Interviewer: The target is a bacterial glutaredoxin domain-containing protein: MDLYIKPECPWCIAVVAWLKKNGYRYREHDVIADQNRFDEMVEMTGQSFAPSMRLQVEGSVDKILSDFGVEELVDFIEEVGLEADDI

The starting antibody Fv, numbered sequentially along each chain, is: VH: EVQLVESGGGLVQPGGSLRLSCAASGFKFKWKSMNWVRQAPGKGLEWVGEIKEKIDGYTTHYAESVKGRFTISRDDSKNSLYLQMNSLKTEDTAVYYCARSHTGMKIIDLGEPITDPWGQGTTVTVSS VL: DIVMTQTPLSLSVTPGQPASISCKSSQSLLDDYGNTYLNWVLQKPGQSPQRLIYEASLRDSGVPDRFSGSGSGTDFTLKISRVEAEDVGVYYCMQDYSLWTFGQGTKLEIK

Predicted structure:
Amino acid sequence: MDLYIKPECPWCIAVVAWLKKNGYRYREHDVIADQNRFDEMVEMTGQSFAPSMRLQVEGSVDKILSDFGVEELVDFIEEVGLEADDI
Amino acid sequence: EVQLVESGGGLVQPGGSLRLSCAASGFKFKWKSMNWVRQAPGKGLEWVGEIKEKIDGYTTHYAESVKGRFTISRDDSKNSLYLQMNSLKTEDTAVYYCARSHTGMKIIDLGEPITDPWGQGTTVTVSS
Amino acid sequence: DIVMTQTPLSLSVTPGQPASISCKSSQSLLDDYGNTYLNWVLQKPGQSPQRLIYEASLRDSGVPDRFSGSGSGTDFTLKISRVEAEDVGVYYCMQDYSLWTFGQGTKLEIK
Repeated sequence: MDLYIKPECPWCIAVVAWLKKNGYRYREHDVIADQNRFDEMVEMTGQSFAPSMRLQVEGSVDKILSDFGVEELVDFIEEVGLEADDI
Repeated sequence: EVQLVESGGGLVQPGGSLRLSCAASGFKFKWKSMNWVRQAPGKGLEWVGEIKEKIDGYTTHYAESVKGRFTISRDDSKNSLYLQMNSLKTEDTAVYYCARSHTGMKIIDLGEPITDPWGQGTTVTVSS
Repeated sequence: DIVMTQTPLSLSVTPGQPASISCKSSQSLLDDYGNTYLNWVLQKPGQSPQRLIYEASLRDSGVPDRFSGSGSGTDFTLKISRVEAEDVGVYYCMQDYSLWTFGQGTKLEIK
């Protein structure tokens, strides 16, 4: 799980807090500090809004989520049945 | 692939009513706010109104020129957007397009083309 | 409502020459998180509108790199480095910072 964030974005702060509390592991990419990660996010998602996420799905192409909050993230996790890493 | 298909246009007399539909496919309709835009013959693009996604309470907003006469609704289970037009006037004659917001959550496969297409439009003619 | 003002409203260009279209908004389209809510839309003759540029400077898939958007805050520019016959149509700037509003359109013609 690769998460692309803008550090001062309230949705990013909330998503990071939710992922940590619920035991999901992820690599964090600060797109404000790293232009290469910003360009990567835009190339993958077709937009520059954060947070955005790249998820590897076994037996499928990677899924790209863009411009989401905690409620949308929870709905997606339930739909695909993604298990927490630390439970 | 993202697709939007408008329907329900036609010829109607002033004071009449008409209901337009927009069928959506190829994206998570429930996570996008939706807009109606119109273009009168020989004129520019004019925003008509919007309906927000469920997370924002399906809130609607309208251009002043249509407020009180037009009602936007959506059915997320059918991936459909609607425009109910009442008390139609000759100045409502236009091609009507639906368009999704650029913002809001998208779920795509890696390598999918990045596009946000408009539909083909549906023509409404209000004439005596 | 955010007023969008385009200049020029009409433009006639020799093939292969550059073209530039200006768009000014009545208020900033930049949010507190660095996002810019400015789009460029092209309507070719007899066709539906199609988005070219979003977030002021990003191209939709399949849009040639001779199209470039720039600007921030309230002042935006669409440039076409070398105009081709297929570029004819009406160009609209539009904002989606709040309730959508469009510029008046700029008609691009070939000399």

Designer: Every structure here is predicted, and every outcome is computed from those models rather than measured.

Interviewer: The first round is heavy G104Q, in CDR-H3. How does it compare with the start, our initial reference?

Designer: It ranks worse. The glycine hydrogen-bonds through its backbone to target D67, and with glutamine the model cannot place the binder reliably. Glycine takes little room and allows unusual backbone angles, so I infer that the loop needs one or both of those properties here.

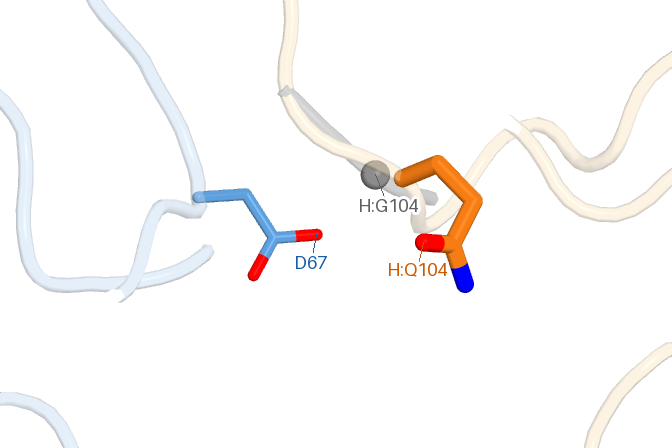
Heavy G104Q beside target D67, with the old side chain gray, the new one orange and target residues blue. Each close-up shows one of several predicted models, with close polar atoms joined by dashes; the discussion ignores those that don't recur across predictions.

Interviewer: What about light Y33R, in CDR-L1?

Designer: That edit is predicted to be harmful. The tyrosine lies against target E8, C9, P10 and W11, whereas the arginine variant has no dependable pose. Arginine might seem a good partner for target E8, but this largely uncharged patch probably suits an aromatic ring better than a flexible, charged chain.

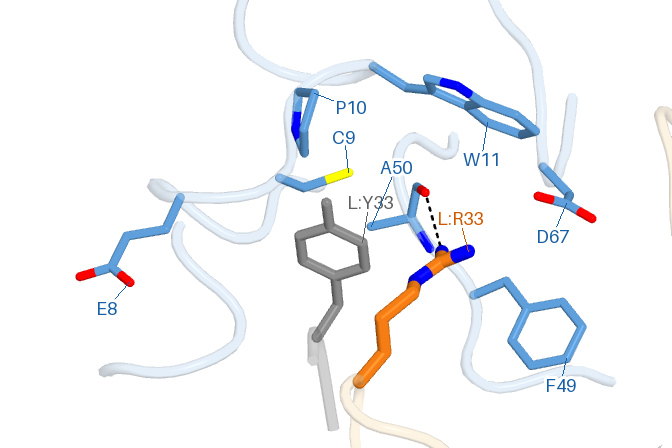
Light Y33R with nearby target residues, including E8, C9, P10 and W11.

Interviewer: How does heavy K30F fare in CDR-H1?

Designer: It ranks worse than the reference. The lysine forms a salt bridge with D75 on an acidic target helix. Phenylalanine cannot pair with that charge, which is a plausible cause, although the new complex is too uncertain to say where the ring goes.

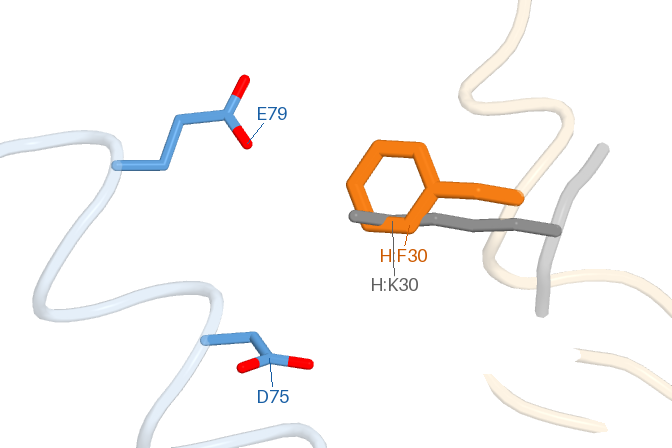
Heavy K30F near target D75 and E79.

Interviewer: What happens with heavy G104P?

Designer: It ranks far worse. The glycine's backbone bond to target D67 gives way to a model with no trustworthy arrangement. Proline restricts the backbone and lacks an amide hydrogen to donate. Taken with the glutamine result, this suggests that the position depends on glycine's small size or freedom.

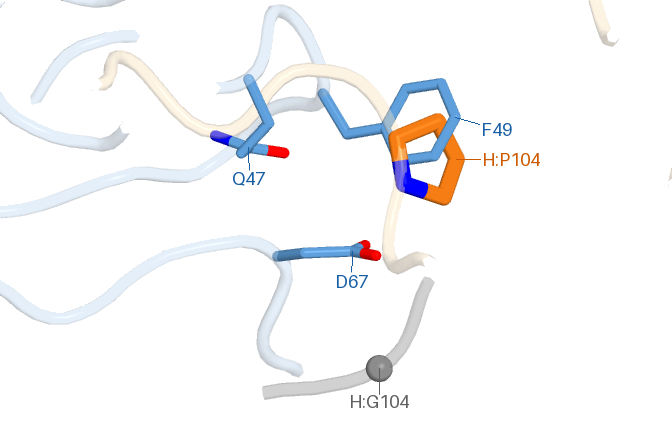
Heavy G104P laid onto the earlier design's pose, with target Q47, F49 and D67.

Interviewer: And light N35S, in CDR-L1?

Designer: This edit is predicted to be helpful, and it joins the reference. The asparagine hydrogen-bonds to target K6 and rests against F49. Serine keeps both contacts and adds a hydrogen bond to target S48, so its shorter polar side chain may fit this loop more neatly. The gain comes despite heavy L110 losing touch with target M44, and light Y33 with target E8.

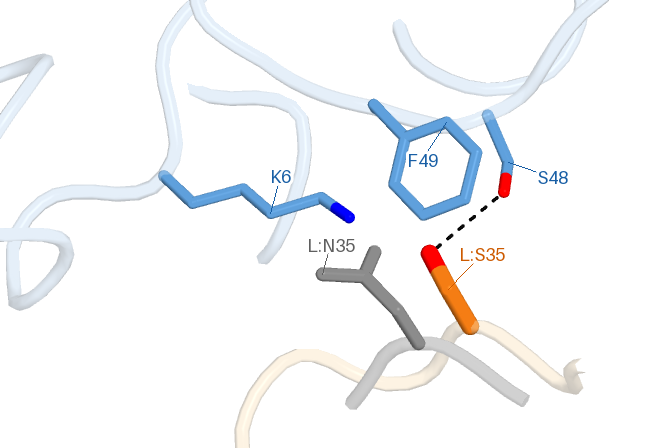
Light N35S among target K6, S48 and F49.

Interviewer: What does heavy I107L do in CDR-H3?

Designer: It is predicted to be harmless, ranking about level with the reference, and is not carried forward. Both isoleucine and leucine nestle against target L65 and F76. This hydrophobic patch seems indifferent to where the side chain branches.

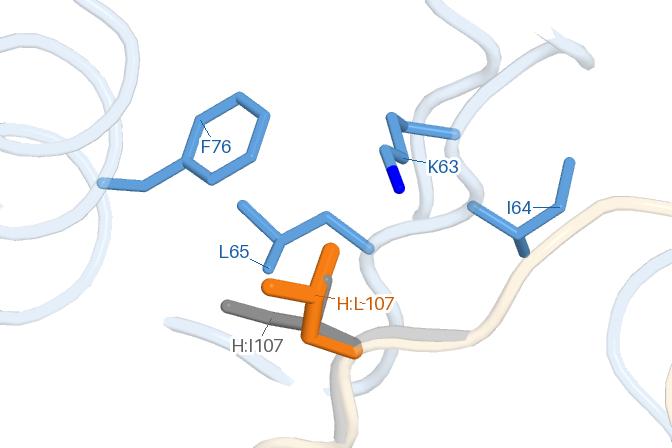
Heavy I107L beside target K63, I64, L65 and F76.

Interviewer: The next round combines heavy K106T/I107F. How does the pair rank?

Designer: About the same, so the reference stays. Threonine preserves the lysine's backbone pairing with target S66 and adds another hydrogen bond to it. Phenylalanine keeps the contacts with target L65 and F76 and also reaches K63, while heavy L110 regains target M44. These extra contacts bring no evident benefit.

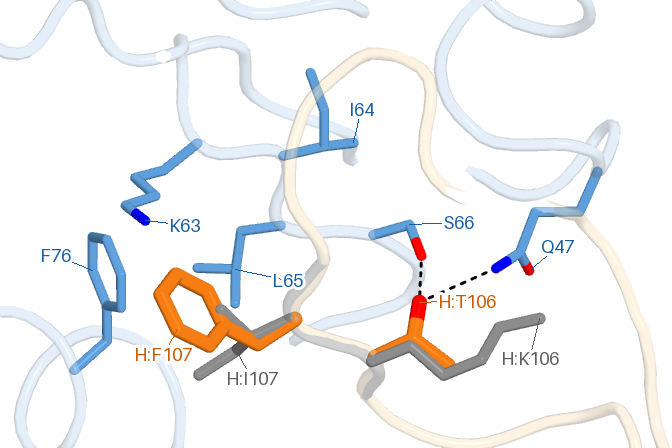
Heavy K106T/I107F with target residues including K63, L65, S66 and F76.

Interviewer: What about heavy L110M/I114N, further along CDR-H3?

Designer: Together they are predicted to be very harmful. The leucine pairs its backbone with target D62 and leans on D62 and I64, while methionine holds no consistent contact. At heavy 114, packing against target G46 becomes a hydrogen bond to its backbone. Losing the leucine's hold may be the problem, but this round cannot separate the edits.

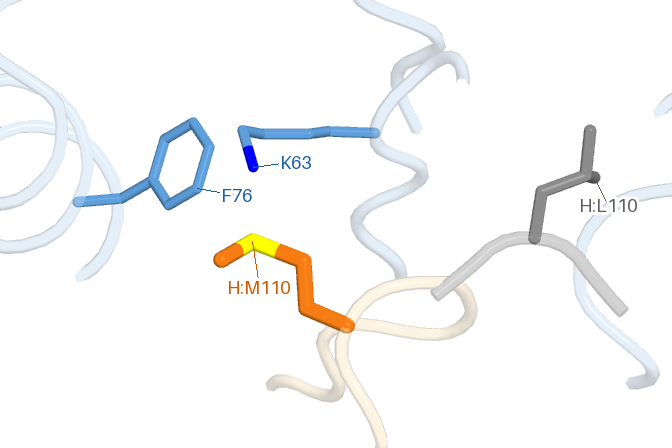
Heavy L110M, with the old binder laid onto the new pose and target K63 and F76 drawn.

Interviewer: And heavy L110R by itself?

Designer: It ranks far worse. Arginine only grazes target V61, giving up the backbone bond to D62 and the packing against D62 and I64. Heavy I114 also loses target G46, though heavy I108 picks up target T45. Leucine's compact, branched shape may be what seats this stretch of backbone.

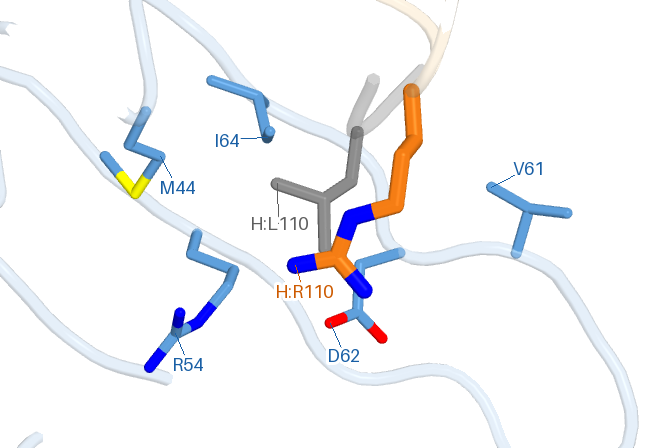
Heavy L110R with target M44, R54, V61, D62 and I64.

Interviewer: Where does heavy I107P land?

Designer: It ranks far worse than the reference. Isoleucine covers target L65 and F76, but with proline no reliable complex emerges. Its neighbours, heavy K106 and I108, pair their backbones with target S66 and I64, as in a beta sheet. Since leucine and phenylalanine are accommodated here, proline probably distorts that pairing.

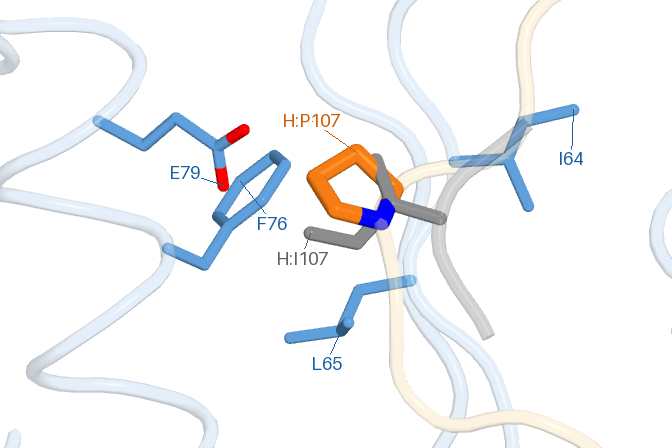
Heavy I107P near target I64, L65, F76 and E79.

Interviewer: How about heavy W31N/L110H, spanning CDR-H1 and CDR-H3?

Designer: The combination is predicted to be harmful. Tryptophan lies across target E71, E72 and D75 and hydrogen-bonds to D75, while the smaller asparagine makes no lasting contact. Histidine retains the leucine's contacts with target D62 and I64, and adds packing and a hydrogen bond to R54. That points toward the missing tryptophan, though neither edit is isolated.

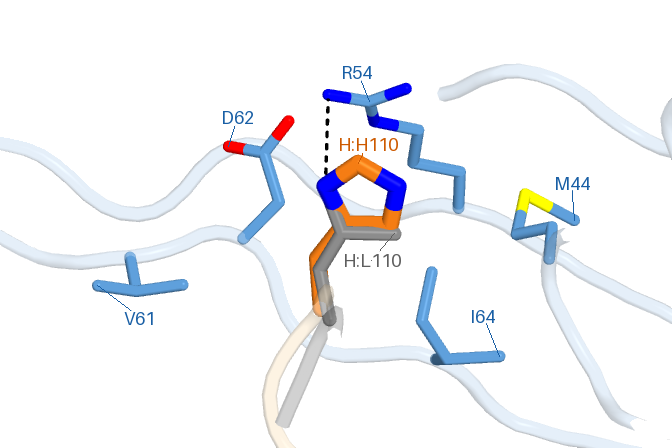
Heavy L110H with target M44, R54, V61, D62 and I64.

Interviewer: What comes of heavy M105A, in CDR-H3?

Designer: It ranks better and joins light N35S in the reference. Methionine touches target L65, F68 and E72 and pairs its backbone with D67. Alanine keeps all of that except L65. Meanwhile heavy W31 gains target L65, heavy I107 loses it, and heavy I108 gains target T45. A smaller side chain may let the surrounding residues settle more comfortably.

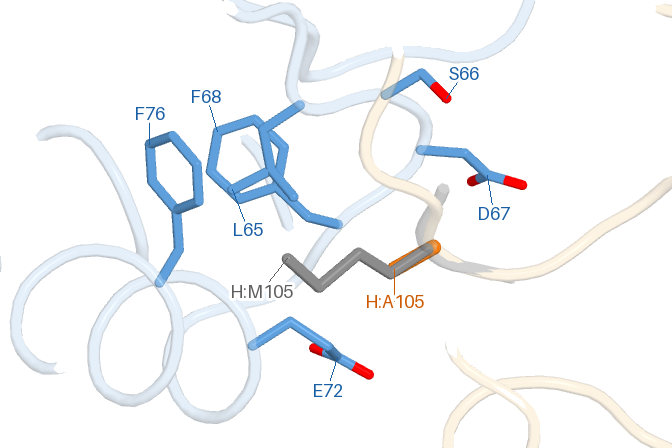
Heavy M105A among target residues including L65, D67, F68 and E72.

Interviewer: On that background, what does heavy G104Y do?

Designer: It is predicted to be very harmful. The glycine's bond to target D67 disappears, and tyrosine finds no stable contact in return. Heavy A105 also loses its backbone bond to target D67, and heavy I108 loses target T45. As with glutamine and proline, the loop apparently cannot accommodate the replacement.

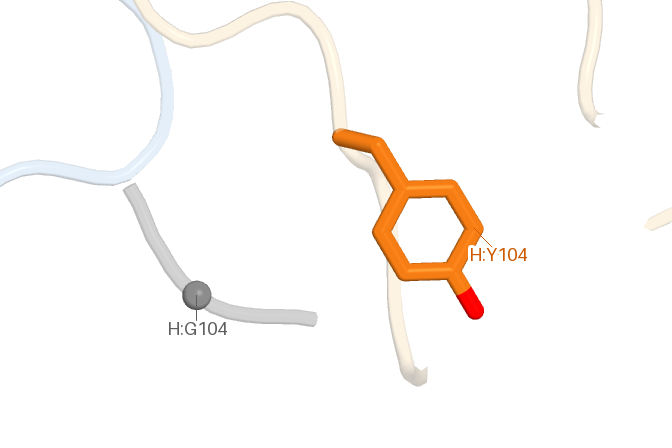
Heavy G104Y, with the old binder laid onto the new pose and no target residue near enough to draw.

Interviewer: What is the result for heavy I55K/I107L?

Designer: The pair ranks better, and both edits enter the reference. In CDR-H2, heavy I55 rests against target E71 and E72. Lysine lets go of E71 but stays against E72 and forms a salt bridge with it. Leucine at heavy 107 touches target F76 just as isoleucine does, and heavy I108 loses target T45. Matching the acidic helix with a positive charge is the likelier explanation, since heavy I107L alone is harmless, but that comparison uses an earlier reference.

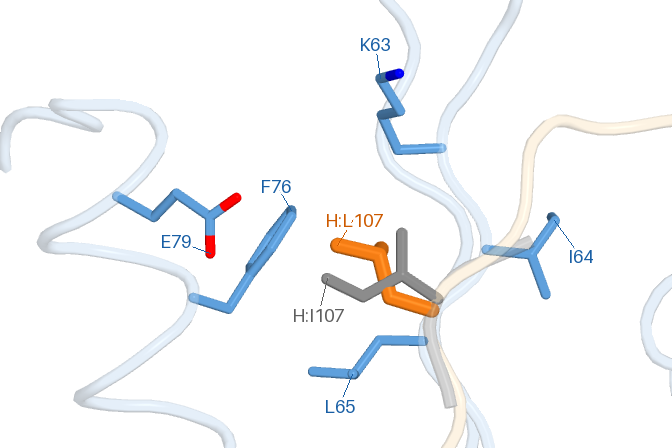
Heavy I107L with target K63, I64, L65, F76 and E79.

Interviewer: How does heavy W31H/G104T compare?

Designer: It ranks far worse. Histidine keeps the tryptophan's contact with target E72 and hydrogen bond to D75, but loses the packing against L65 and D75. Threonine touches target Q47 in place of the glycine's bond to D67. The other glycine replacements make threonine a suspect, though the smaller ring at heavy 31 may contribute.

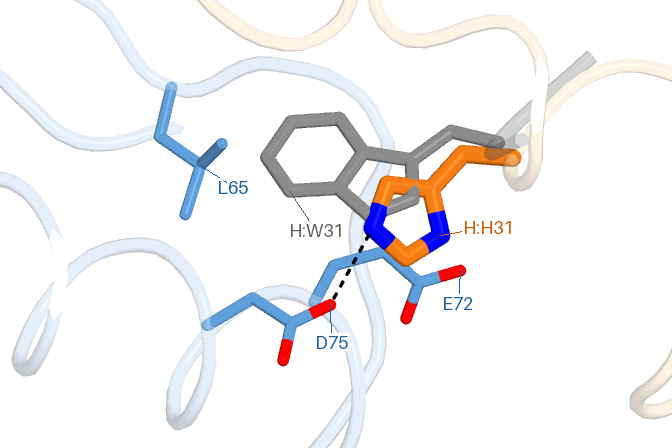
Heavy W31H beside target L65, E72 and D75.

Interviewer: And heavy W31R/I108W?

Designer: These edits are predicted to be very harmful together. Arginine forms salt bridges with target E71, E72 and D75, but gives up the ring's packing against L65 and D75. Heavy K30 loses its own bridge to target D75, and heavy K55 its packing against target E72. Tryptophan at heavy 108 keeps the contacts with target I64 and adds T45. The arginine may compete with the lysines, or the new tryptophan may be too bulky.

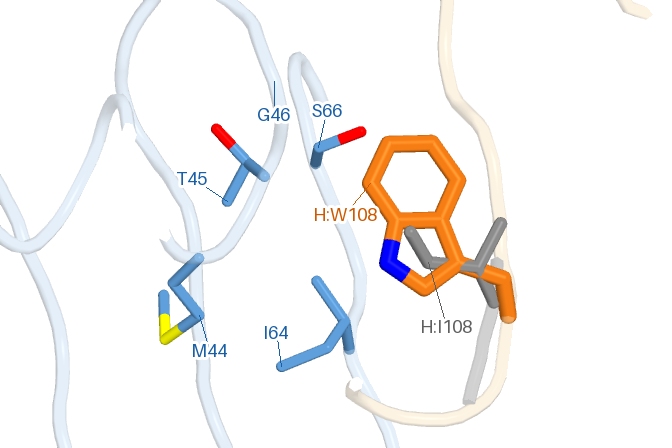
Heavy I108W among target M44, T45, G46, I64 and S66.

Interviewer: What does light Y33F change?

Designer: It is predicted to be harmless, with about the same rank, and the reference keeps tyrosine. Both residues make a backbone hydrogen bond to target K6 and touch C9, while phenylalanine trades P10 for E8. Alongside the arginine result, this suggests that the ring matters more than its hydroxyl.

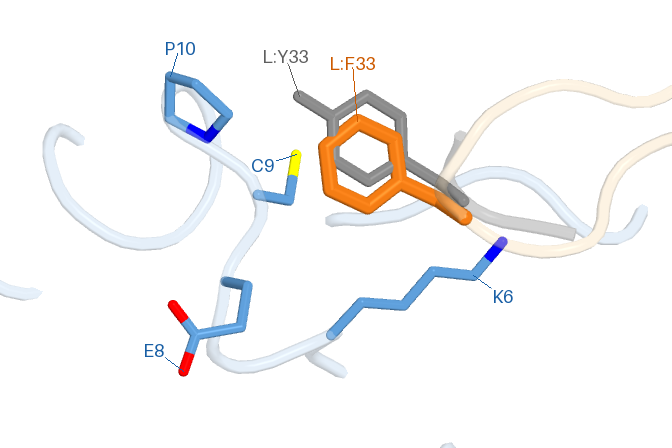
Light Y33F beside target K6, E8, C9 and P10.

Interviewer: How does heavy I108W/I114Y fare?

Designer: It ranks far worse. Tryptophan retains the isoleucine's backbone bond and packing with target I64 and adds T45 and S66. Tyrosine at heavy 114 loses target G46 without finding another steady partner. Both rounds containing heavy I108W fare badly, which hints at excess bulk, but each includes another edit, and the tryptophan's own contacts do not explain the drop.

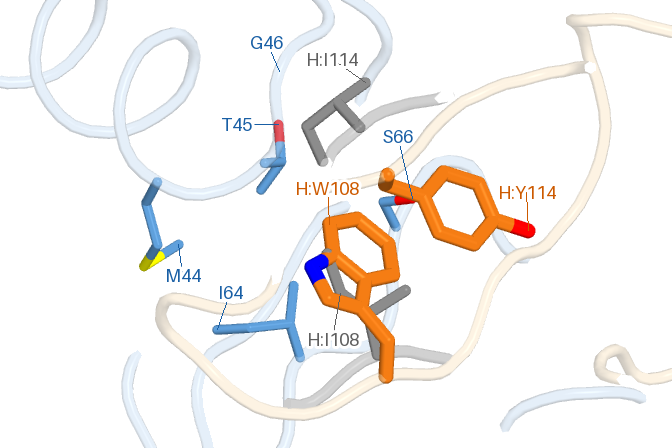
Heavy I108W/I114Y with target M44, T45, G46, I64 and S66.

Interviewer: Which design ranks best overall?

Designer: The one carrying light N35S and heavy I55K/M105A/I107L. It ranks far better than the start, and its interface is predicted with confidence. Its sequence is: VH: EVQLVESGGGLVQPGGSLRLSCAASGFKFKWKSMNWVRQAPGKGLEWVGEIKEKKDGYTTHYAESVKGRFTISRDDSKNSLYLQMNSLKTEDTAVYYCARSHTGAKLIDLGEPITDPWGQGTTVTVSS VL: DIVMTQTPLSLSVTPGQPASISCKSSQSLLDDYGSTYLNWVLQKPGQSPQRLIYEASLRDSGVPDRFSGSGSGTDFTLKISRVEAEDVGVYYCMQDYSLWTFGQGTKLEIK

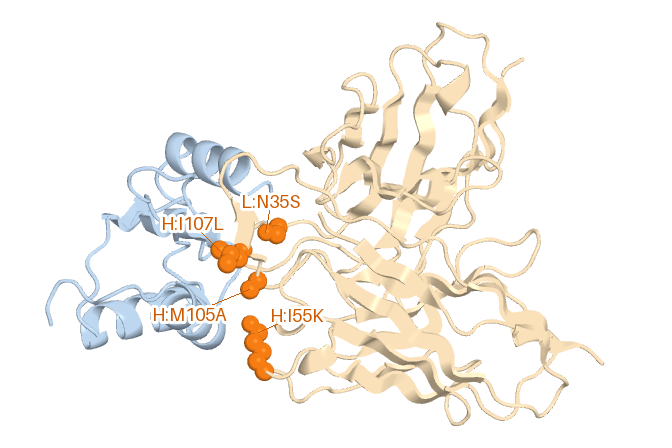
The whole final complex, with the target pale blue, the binder pale orange and side chains that differ from the start as orange spheres.

Interviewer: What does this target want from a binder?

Designer: The predictions favor a CDR-H3 that runs along the target's strand and adjoining loops, with heavy 105, 106, 108 and 110 pairing backbones with target D67, S66, I64 and D62. They prefer glycine at heavy 104, a small alanine at 105 and leucine at 110. Heavy 107 accepts several hydrophobic side chains against target F76. Isoleucine remains the safer choice at heavy 108 and 114, though that evidence comes only from paired edits.

Along the acidic helix, the models favor lysines at heavy 30 and, probably, 55, facing target D75 and E72, with heavy W31 supplying a broad ring. Heavy K28 also bridges to target E79, but is never varied. On the light chain, they favor an aromatic ring at 33 beside target C9, and a small hydrogen-bonding serine at 35 beside target S48 and F49.

The predictions argue against replacing heavy G104, putting proline in the paired stretch, removing the charge at heavy 30, or placing arginine at light 33 or heavy 110. They favor preserving the backbone pairing and the fit around it over simply adding contacts.